Biochemist: The target is the phosphocarrier protein HPr from Ureaplasma: MISKEFTIVAELSAFIKAITYFVNAASDFSSSITIKANGRQADAKSIINIMALGIKQGTKIELSAVGNDANKAINKLEEILIEQKLI

The starting minibinder is: SEADAREERLARRIVKEELGTEDPDIIEQGRLFLRLHRRNVNGEEDEEADEADARRLMELIRGLEEKHPGDRDKLSRAFSRAVKEMVAAQ

All structures and binding outcomes here are computed predictions, not assay results.

Does Ile61Val/Glu66Lys in the binder raise, lower or preserve binding?

Structural biologist: It is predicted to roughly preserve it. On the binder's third helix, the smaller Val61 still rests against target Met51, and position 66 makes no lasting contact with either charge. The starting design remains the reference, the best so far, on which each new design is built.

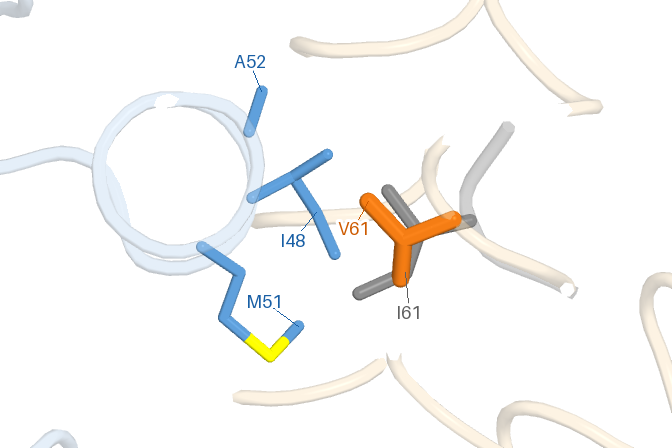
Ile61Val is shown near target Ile48, Met51 and Ala52, with the old side chain gray, the new one orange and target residues blue. Each close-up shows one of several predicted models, with close polar atoms joined by dashes; the discussion ignores those that don't recur across predictions.

Biochemist: What is the expected outcome of Leu36Met/Val83Glu?

Structural biologist: Probably diminished binding. In the reference, binder Leu36 lies against target Lys17, and binder Val83 against target Thr20. The variant has no reliable bound arrangement, so neither substitution can be singled out.

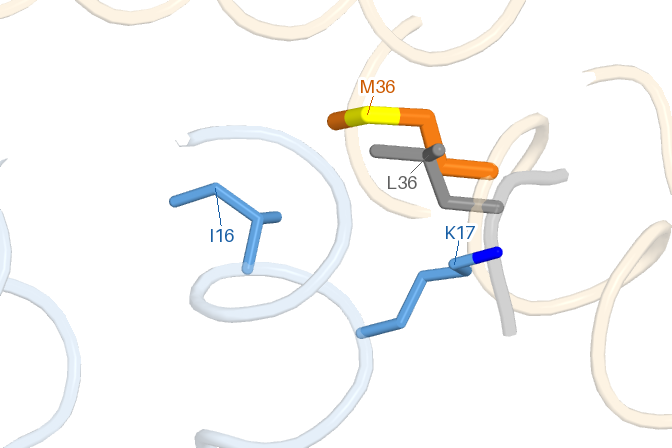
Leu36Met is shown with target Ile16 and Lys17.

Biochemist: Give a verdict on Ser80Arg: tighter, looser or the same?

Structural biologist: Tighter, by prediction. Ser80, on the binder's fourth helix, only grazes target Asn24 and Ile47. Arginine packs against both and hydrogen-bonds to target Asn24 and Ser27, so its length and polar tip probably suit this mixed surface. Binder Phe79 also gains contact with target Ile47, while binder Val83 leaves target Thr20. This design becomes the reference.

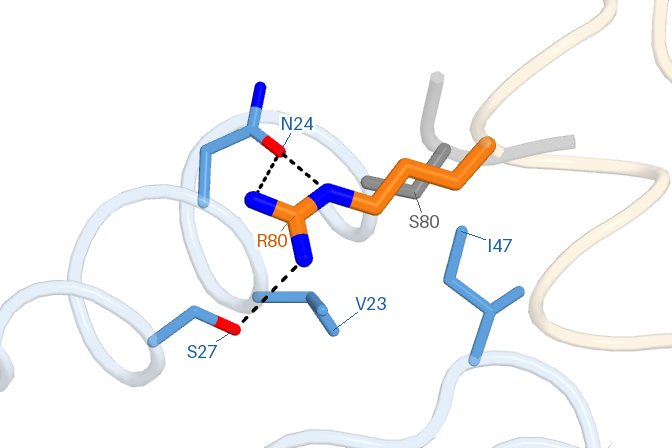
Ser80Arg is shown with target Val23, Asn24, Ser27 and Ile47.

Biochemist: Does Met58Phe raise, lower or preserve binding?

Structural biologist: It lowers predicted binding. Binder Met58 nestles among target Leu12, Ile16 and Met51, whereas phenylalanine meets target Gly54 instead. A flexible chain seems to fit this hydrophobic patch better than a rigid ring.

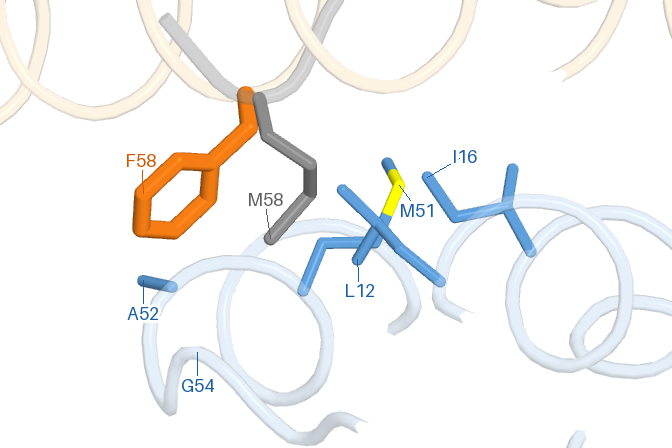
Met58Phe is shown with target Leu12, Ile16, Met51 and Gly54.

Biochemist: What should we expect from Asp50Asn/Ala54Val?

Structural biologist: Probably greatly diminished binding. Binder Asp50 forms a salt bridge with target Lys17, and binder Ala54 sits against target Leu12 and Ser13. The variant cannot be placed with confidence. Losing the charge or crowding the alanine's site could each be responsible.

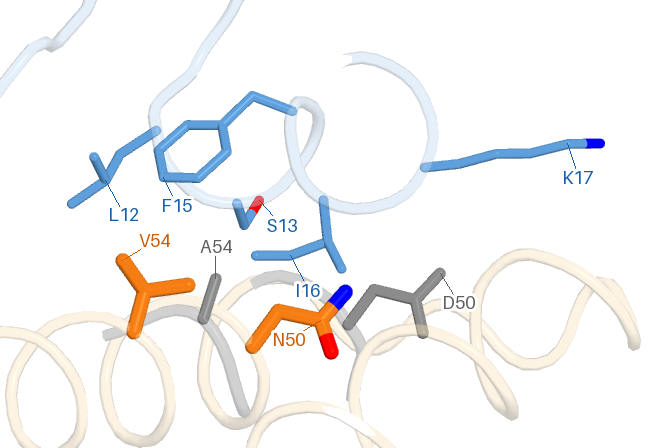
Asp50Asn/Ala54Val is shown with target Leu12, Ser13, Ile16 and Lys17.

Biochemist: Is Leu57Pro/Arg72Lys tighter, looser or the same?

Structural biologist: Much looser, as modelled, with no dependable complex. In the reference, binder Leu57 touches target Ile16 and Met51, and binder Arg72 lies along target Ile48 and Asn49. Proline may disrupt the third helix, though its effect is not separated from the lysine's.

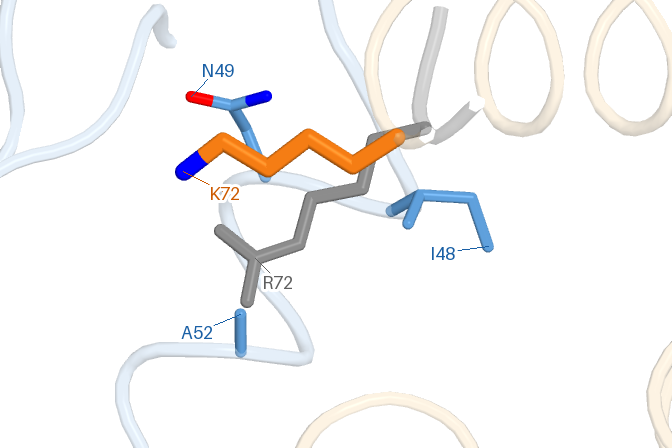
Arg72Lys is shown with target Ile48, Asn49 and Ala52.

Biochemist: What does Leu64Phe/Leu75Glu do to binding?

Structural biologist: It is predicted to lower it. Binder position 64 loses its faint contact with target Ile48. Binder Glu75 still reaches that isoleucine, but puts a charge beside a hydrophobic side chain, which may be costly. Binder Arg80 also loses its hydrogen bond to target Ser27.

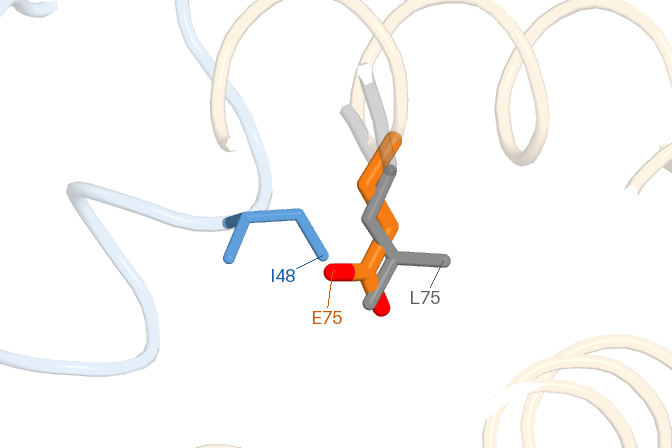
Leu75Glu is shown with target Ile48.

Biochemist: What is the expected outcome of Ile61His?

Structural biologist: Probably diminished binding. Binder Ile61 contacts target Ile48, Met51 and Ala52 in this reference, and histidine loses the alanine. Binder Ser76 and Phe79 also lose contacts with target Ile47, although binder Asn40 gains a hydrogen bond to target Tyr21. Since valine appears tolerated, the site likely prefers an aliphatic side chain to a polar ring.

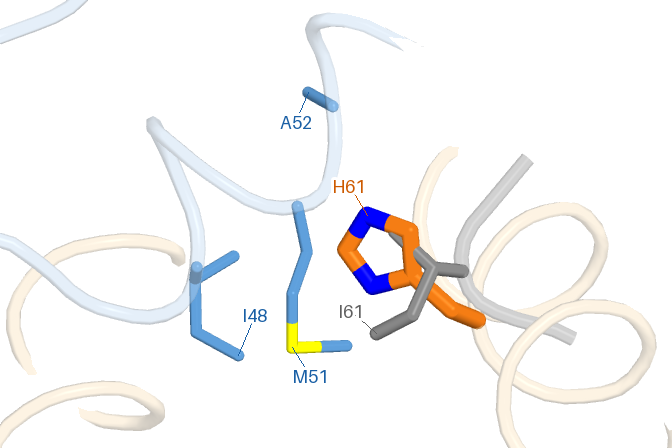
Ile61His is shown with target Ile48, Met51 and Ala52.

Biochemist: Your verdict on Arg80Asn?

Structural biologist: Looser, by prediction. Asparagine keeps the hydrogen bond to target Asn24 and the contact with target Ile47, but no longer packs against Asn24 or bonds to target Ser27. It is probably too short to span the same surface.

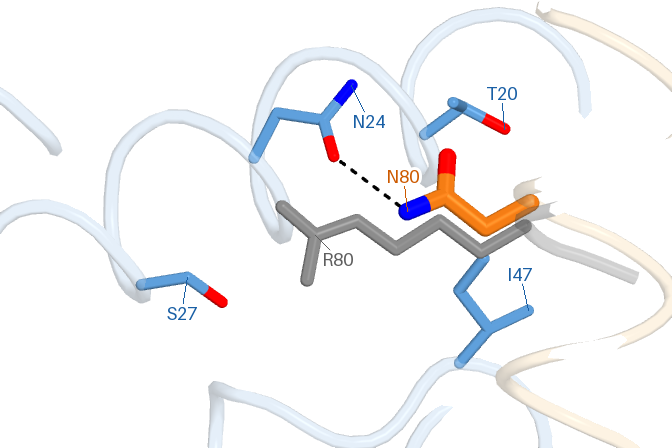
Arg80Asn is shown with target Thr20, Asn24, Ser27 and Ile47.

Biochemist: Does His37Leu/Asp50Thr raise, lower or preserve binding?

Structural biologist: It lowers computed binding. His37, on the binder's second helix, hydrogen-bonds to target Thr20 and the backbone of target Lys17, while leucine merely brushes target Ile16. Binder Thr50 gives up the salt bridge to Lys17. The binder settles into a different position, perhaps because these polar anchors go together.

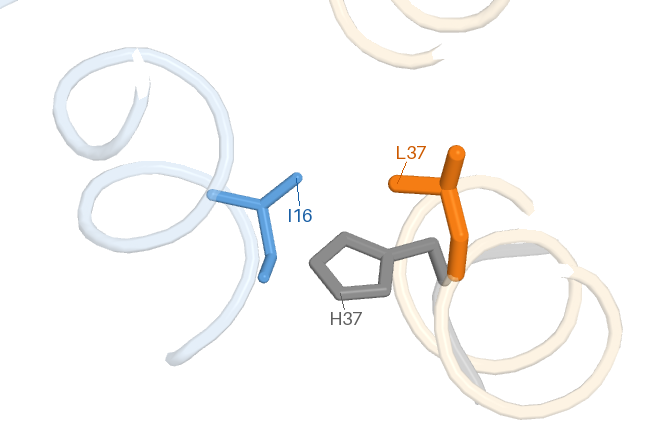
His37Leu is shown with target Ile16, with the old binder laid onto the new pose.

Biochemist: What is expected of Ala54Lys/Leu75Val?

Structural biologist: Probably much weaker binding, and no trustworthy placement emerges. Lysine may be too large for binder Ala54's spot against target Leu12 and Ser13, and valine may fall short of target Ile48, which binder Leu75 touches. Their separate effects are unknown.

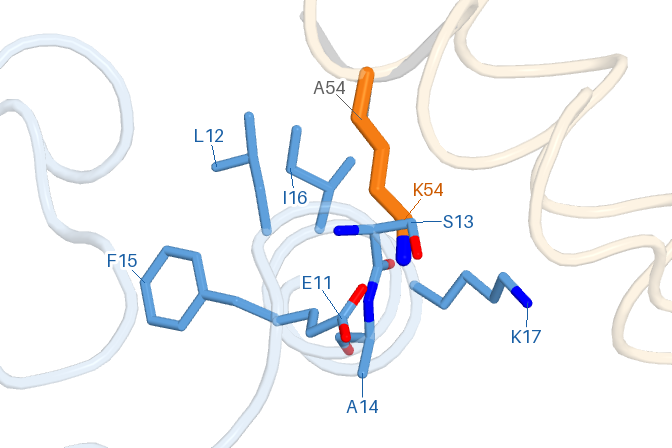
Ala54Lys is shown with target Glu11 through Lys17, with the variant laid onto the earlier design's pose.

Biochemist: Tighter, looser or the same for Asp50Ser/Arg72Met?

Structural biologist: Far looser in the prediction, with the bound geometry uncertain. Serine cannot keep the salt bridge to target Lys17, and methionine lacks arginine's polar tip at the site beside target Ile48 and Asn49. Either loss could matter.

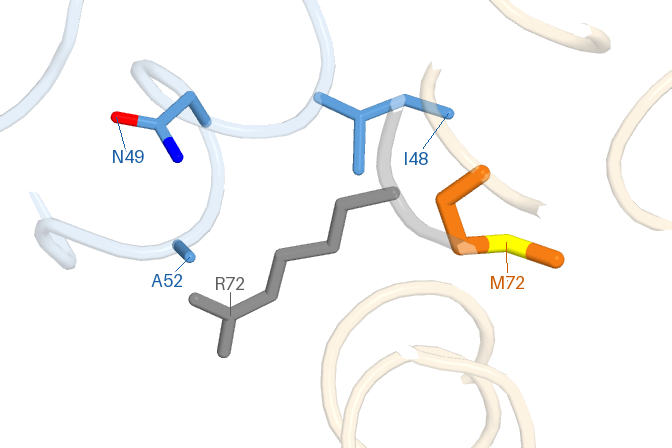
Arg72Met is shown with target Ile48, Asn49 and Ala52.

Biochemist: How does His37Ala/Arg55Glu affect binding?

Structural biologist: It roughly preserves predicted binding, so the reference stays. Alanine gives up the hydrogen bonds to target Lys17 and Thr20, while binder Leu36 gains contact with that lysine. Binder position 55 only skims target Leu12 either way. The histidine's bonds appear dispensable, at least in this pairing.

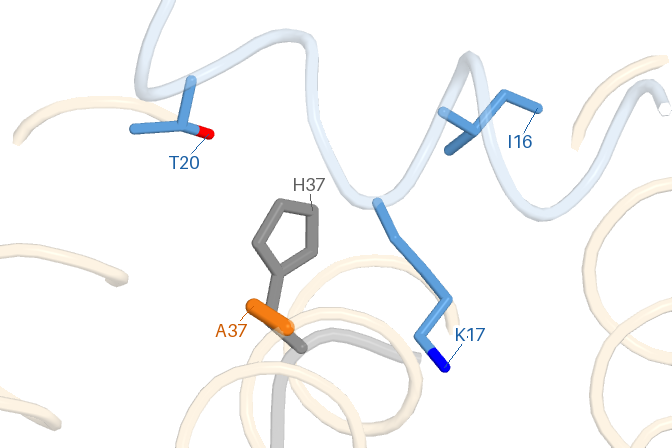
His37Ala is shown with target Ile16, Lys17 and Thr20.

Biochemist: What is the expected outcome of Glu65Val/Phe79Leu?

Structural biologist: Probably greatly improved binding. Binder Glu65 has no stable contact, whereas valine lightly touches target Ile48 and Ala52. Binder Leu79 keeps phenylalanine's contacts with target Ile47 and Ile48 but not Met51, and binder Ile61 leaves Ile48. Removing a charge near this hydrophobic patch may help, as may a slimmer side chain, but the contacts neither explain so large a gain nor apportion it. This design, which retains Arg80, becomes the reference.

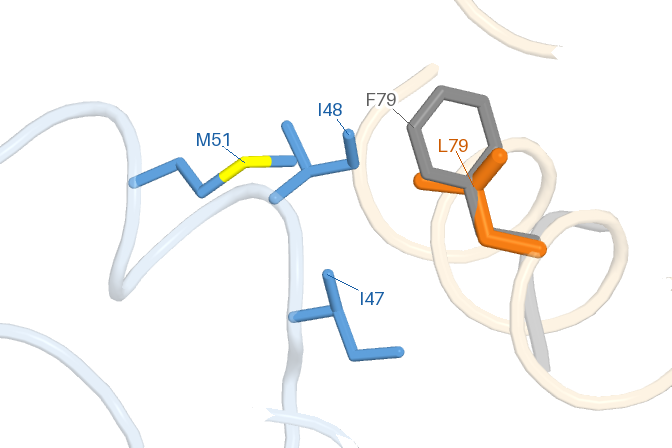
Phe79Leu is shown with target Ile47, Ile48 and Met51.

Biochemist: Give a verdict on His37Glu.

Structural biologist: Much looser, as computed. Glutamate keeps the hydrogen bond to target Thr20, yet the surrounding packing rearranges. Binder Leu57 trades target Ile16 for Met51, binder Met58 also loses Ile16, and binder Leu79 loses target Ile47. A negative charge may be poorly accommodated beside this hydrophobic surface.

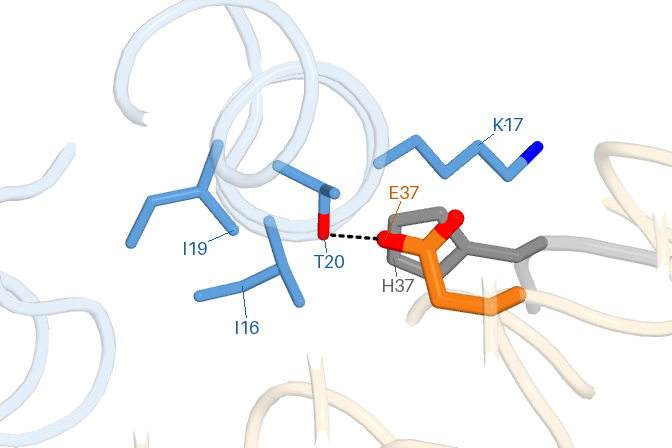
His37Glu is shown with target Ile16, Lys17, Ile19 and Thr20.

Biochemist: Does Glu51Ser/Ser76Met raise, lower or preserve binding?

Structural biologist: It is predicted to lower it sharply. Binder Glu51 hydrogen-bonds to the side chain and backbone of target Ser13, which serine hardly reaches. Binder Ser76 bonds to target Ser46 and the backbone of target Ile47 and Ile48, where methionine offers only packing. Binder Phe33 also loses hydrophobic contacts. Together these losses seem to outweigh any relief from removing a negative charge near target Glu11.

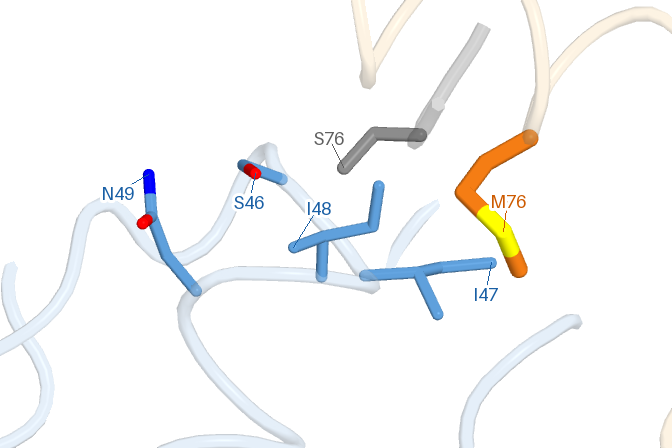
Ser76Met is shown with target Ser46, Ile47, Ile48 and Asn49.

Biochemist: What should we expect from His37Leu alone?

Structural biologist: Probably diminished binding. The hydrogen bond to target Thr20 gives way to packing against target Lys17. Because alanine seems tolerated without that bond, leucine's branched bulk may be the trouble, though the contacts do not settle it.

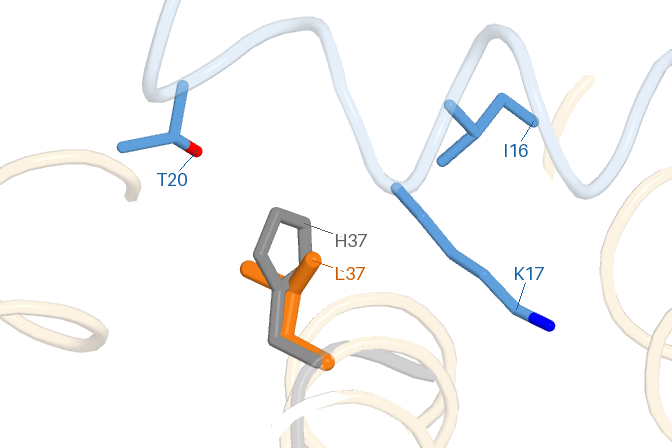
His37Leu is shown with target Ile16, Lys17 and Thr20.

Biochemist: Is Arg80Ser tighter, looser or the same?

Structural biologist: Far looser, by prediction. Binder Arg80 lies across target Val23 and Ile47 and hydrogen-bonds to target Asn24 and Ser27. Serine makes only glancing contact with Asn24 and Ile47, again suggesting that reach matters here.

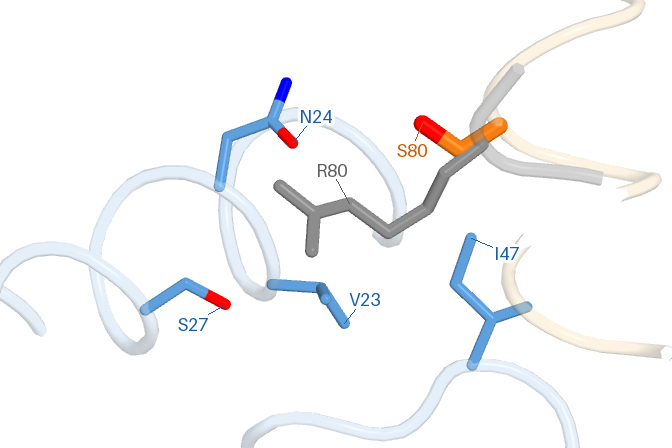
Arg80Ser is shown with target Val23, Asn24, Ser27 and Ile47.

Biochemist: What does Gln29Val/His37Asp do to binding?

Structural biologist: It lowers modelled binding greatly. Binder position 29 loses a marginal contact with target Ile48, binder Asp37 fails to hold target Thr20, and binder Leu57 leaves target Ile16. This fits the glutamate result, though the valine may contribute.

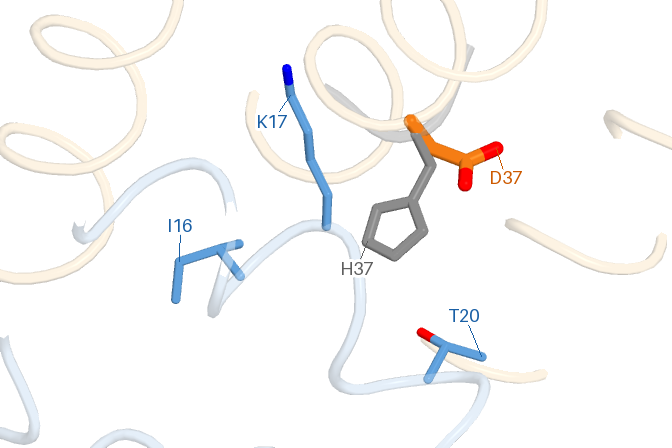
His37Asp is shown with target Ile16, Lys17 and Thr20.

Biochemist: Which design ranks best overall?

Structural biologist: The one carrying Glu65Val/Phe79Leu/Ser80Arg, predicted to bind far better than the start and with a confidently modelled interface: SEADAREERLARRIVKEELGTEDPDIIEQGRLFLRLHRRNVNGEEDEEADEADARRLMELIRGLVEKHPGDRDKLSRALRRAVKEMVAAQ

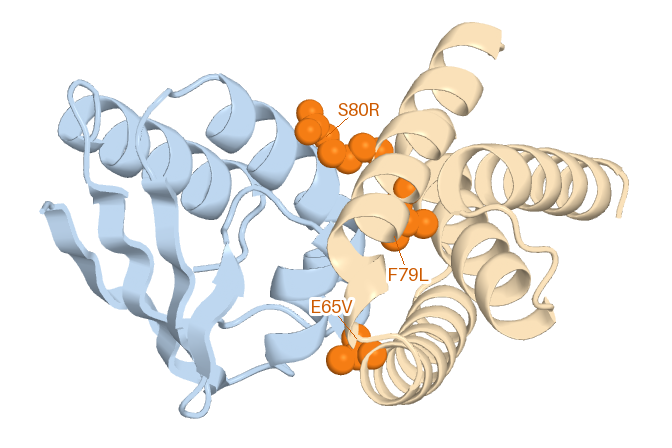
The final complex is shown with the target pale blue, the binder pale orange and side chains that differ from the start as orange spheres.

Biochemist: What does this target want from a binder?

Structural biologist: The predictions favor hydrophobic cover for target Leu12, Ile16, Ile47, Ile48 and Met51, supplied by binder Phe33, Leu57, Met58, Ile61, Leu75 and Leu79. They prefer flexible methionine at 58, an aliphatic residue at 61, and Val65 with Leu79 as a pair.

Around that core, the clearest preference is for binder Arg80, reaching target Asn24 and Ser27. Paired substitutions also suggest keeping binder Asp50 for target Lys17, binder Glu51 for target Ser13, and binder Arg72 for target Asn49. Small residues appear to suit the close approaches, with binder Ala54 against target Leu12 and Ser13, and binder Ser76 bonding to the target backbone.

At binder position 37, the predictions accept histidine and apparently alanine, but disfavor leucine and especially acidic residues. They also argue against phenylalanine at 58, histidine at 61 and short side chains at 80, and, less certainly, against bulk at 54 or 76, proline at 57 and a negative charge at 75.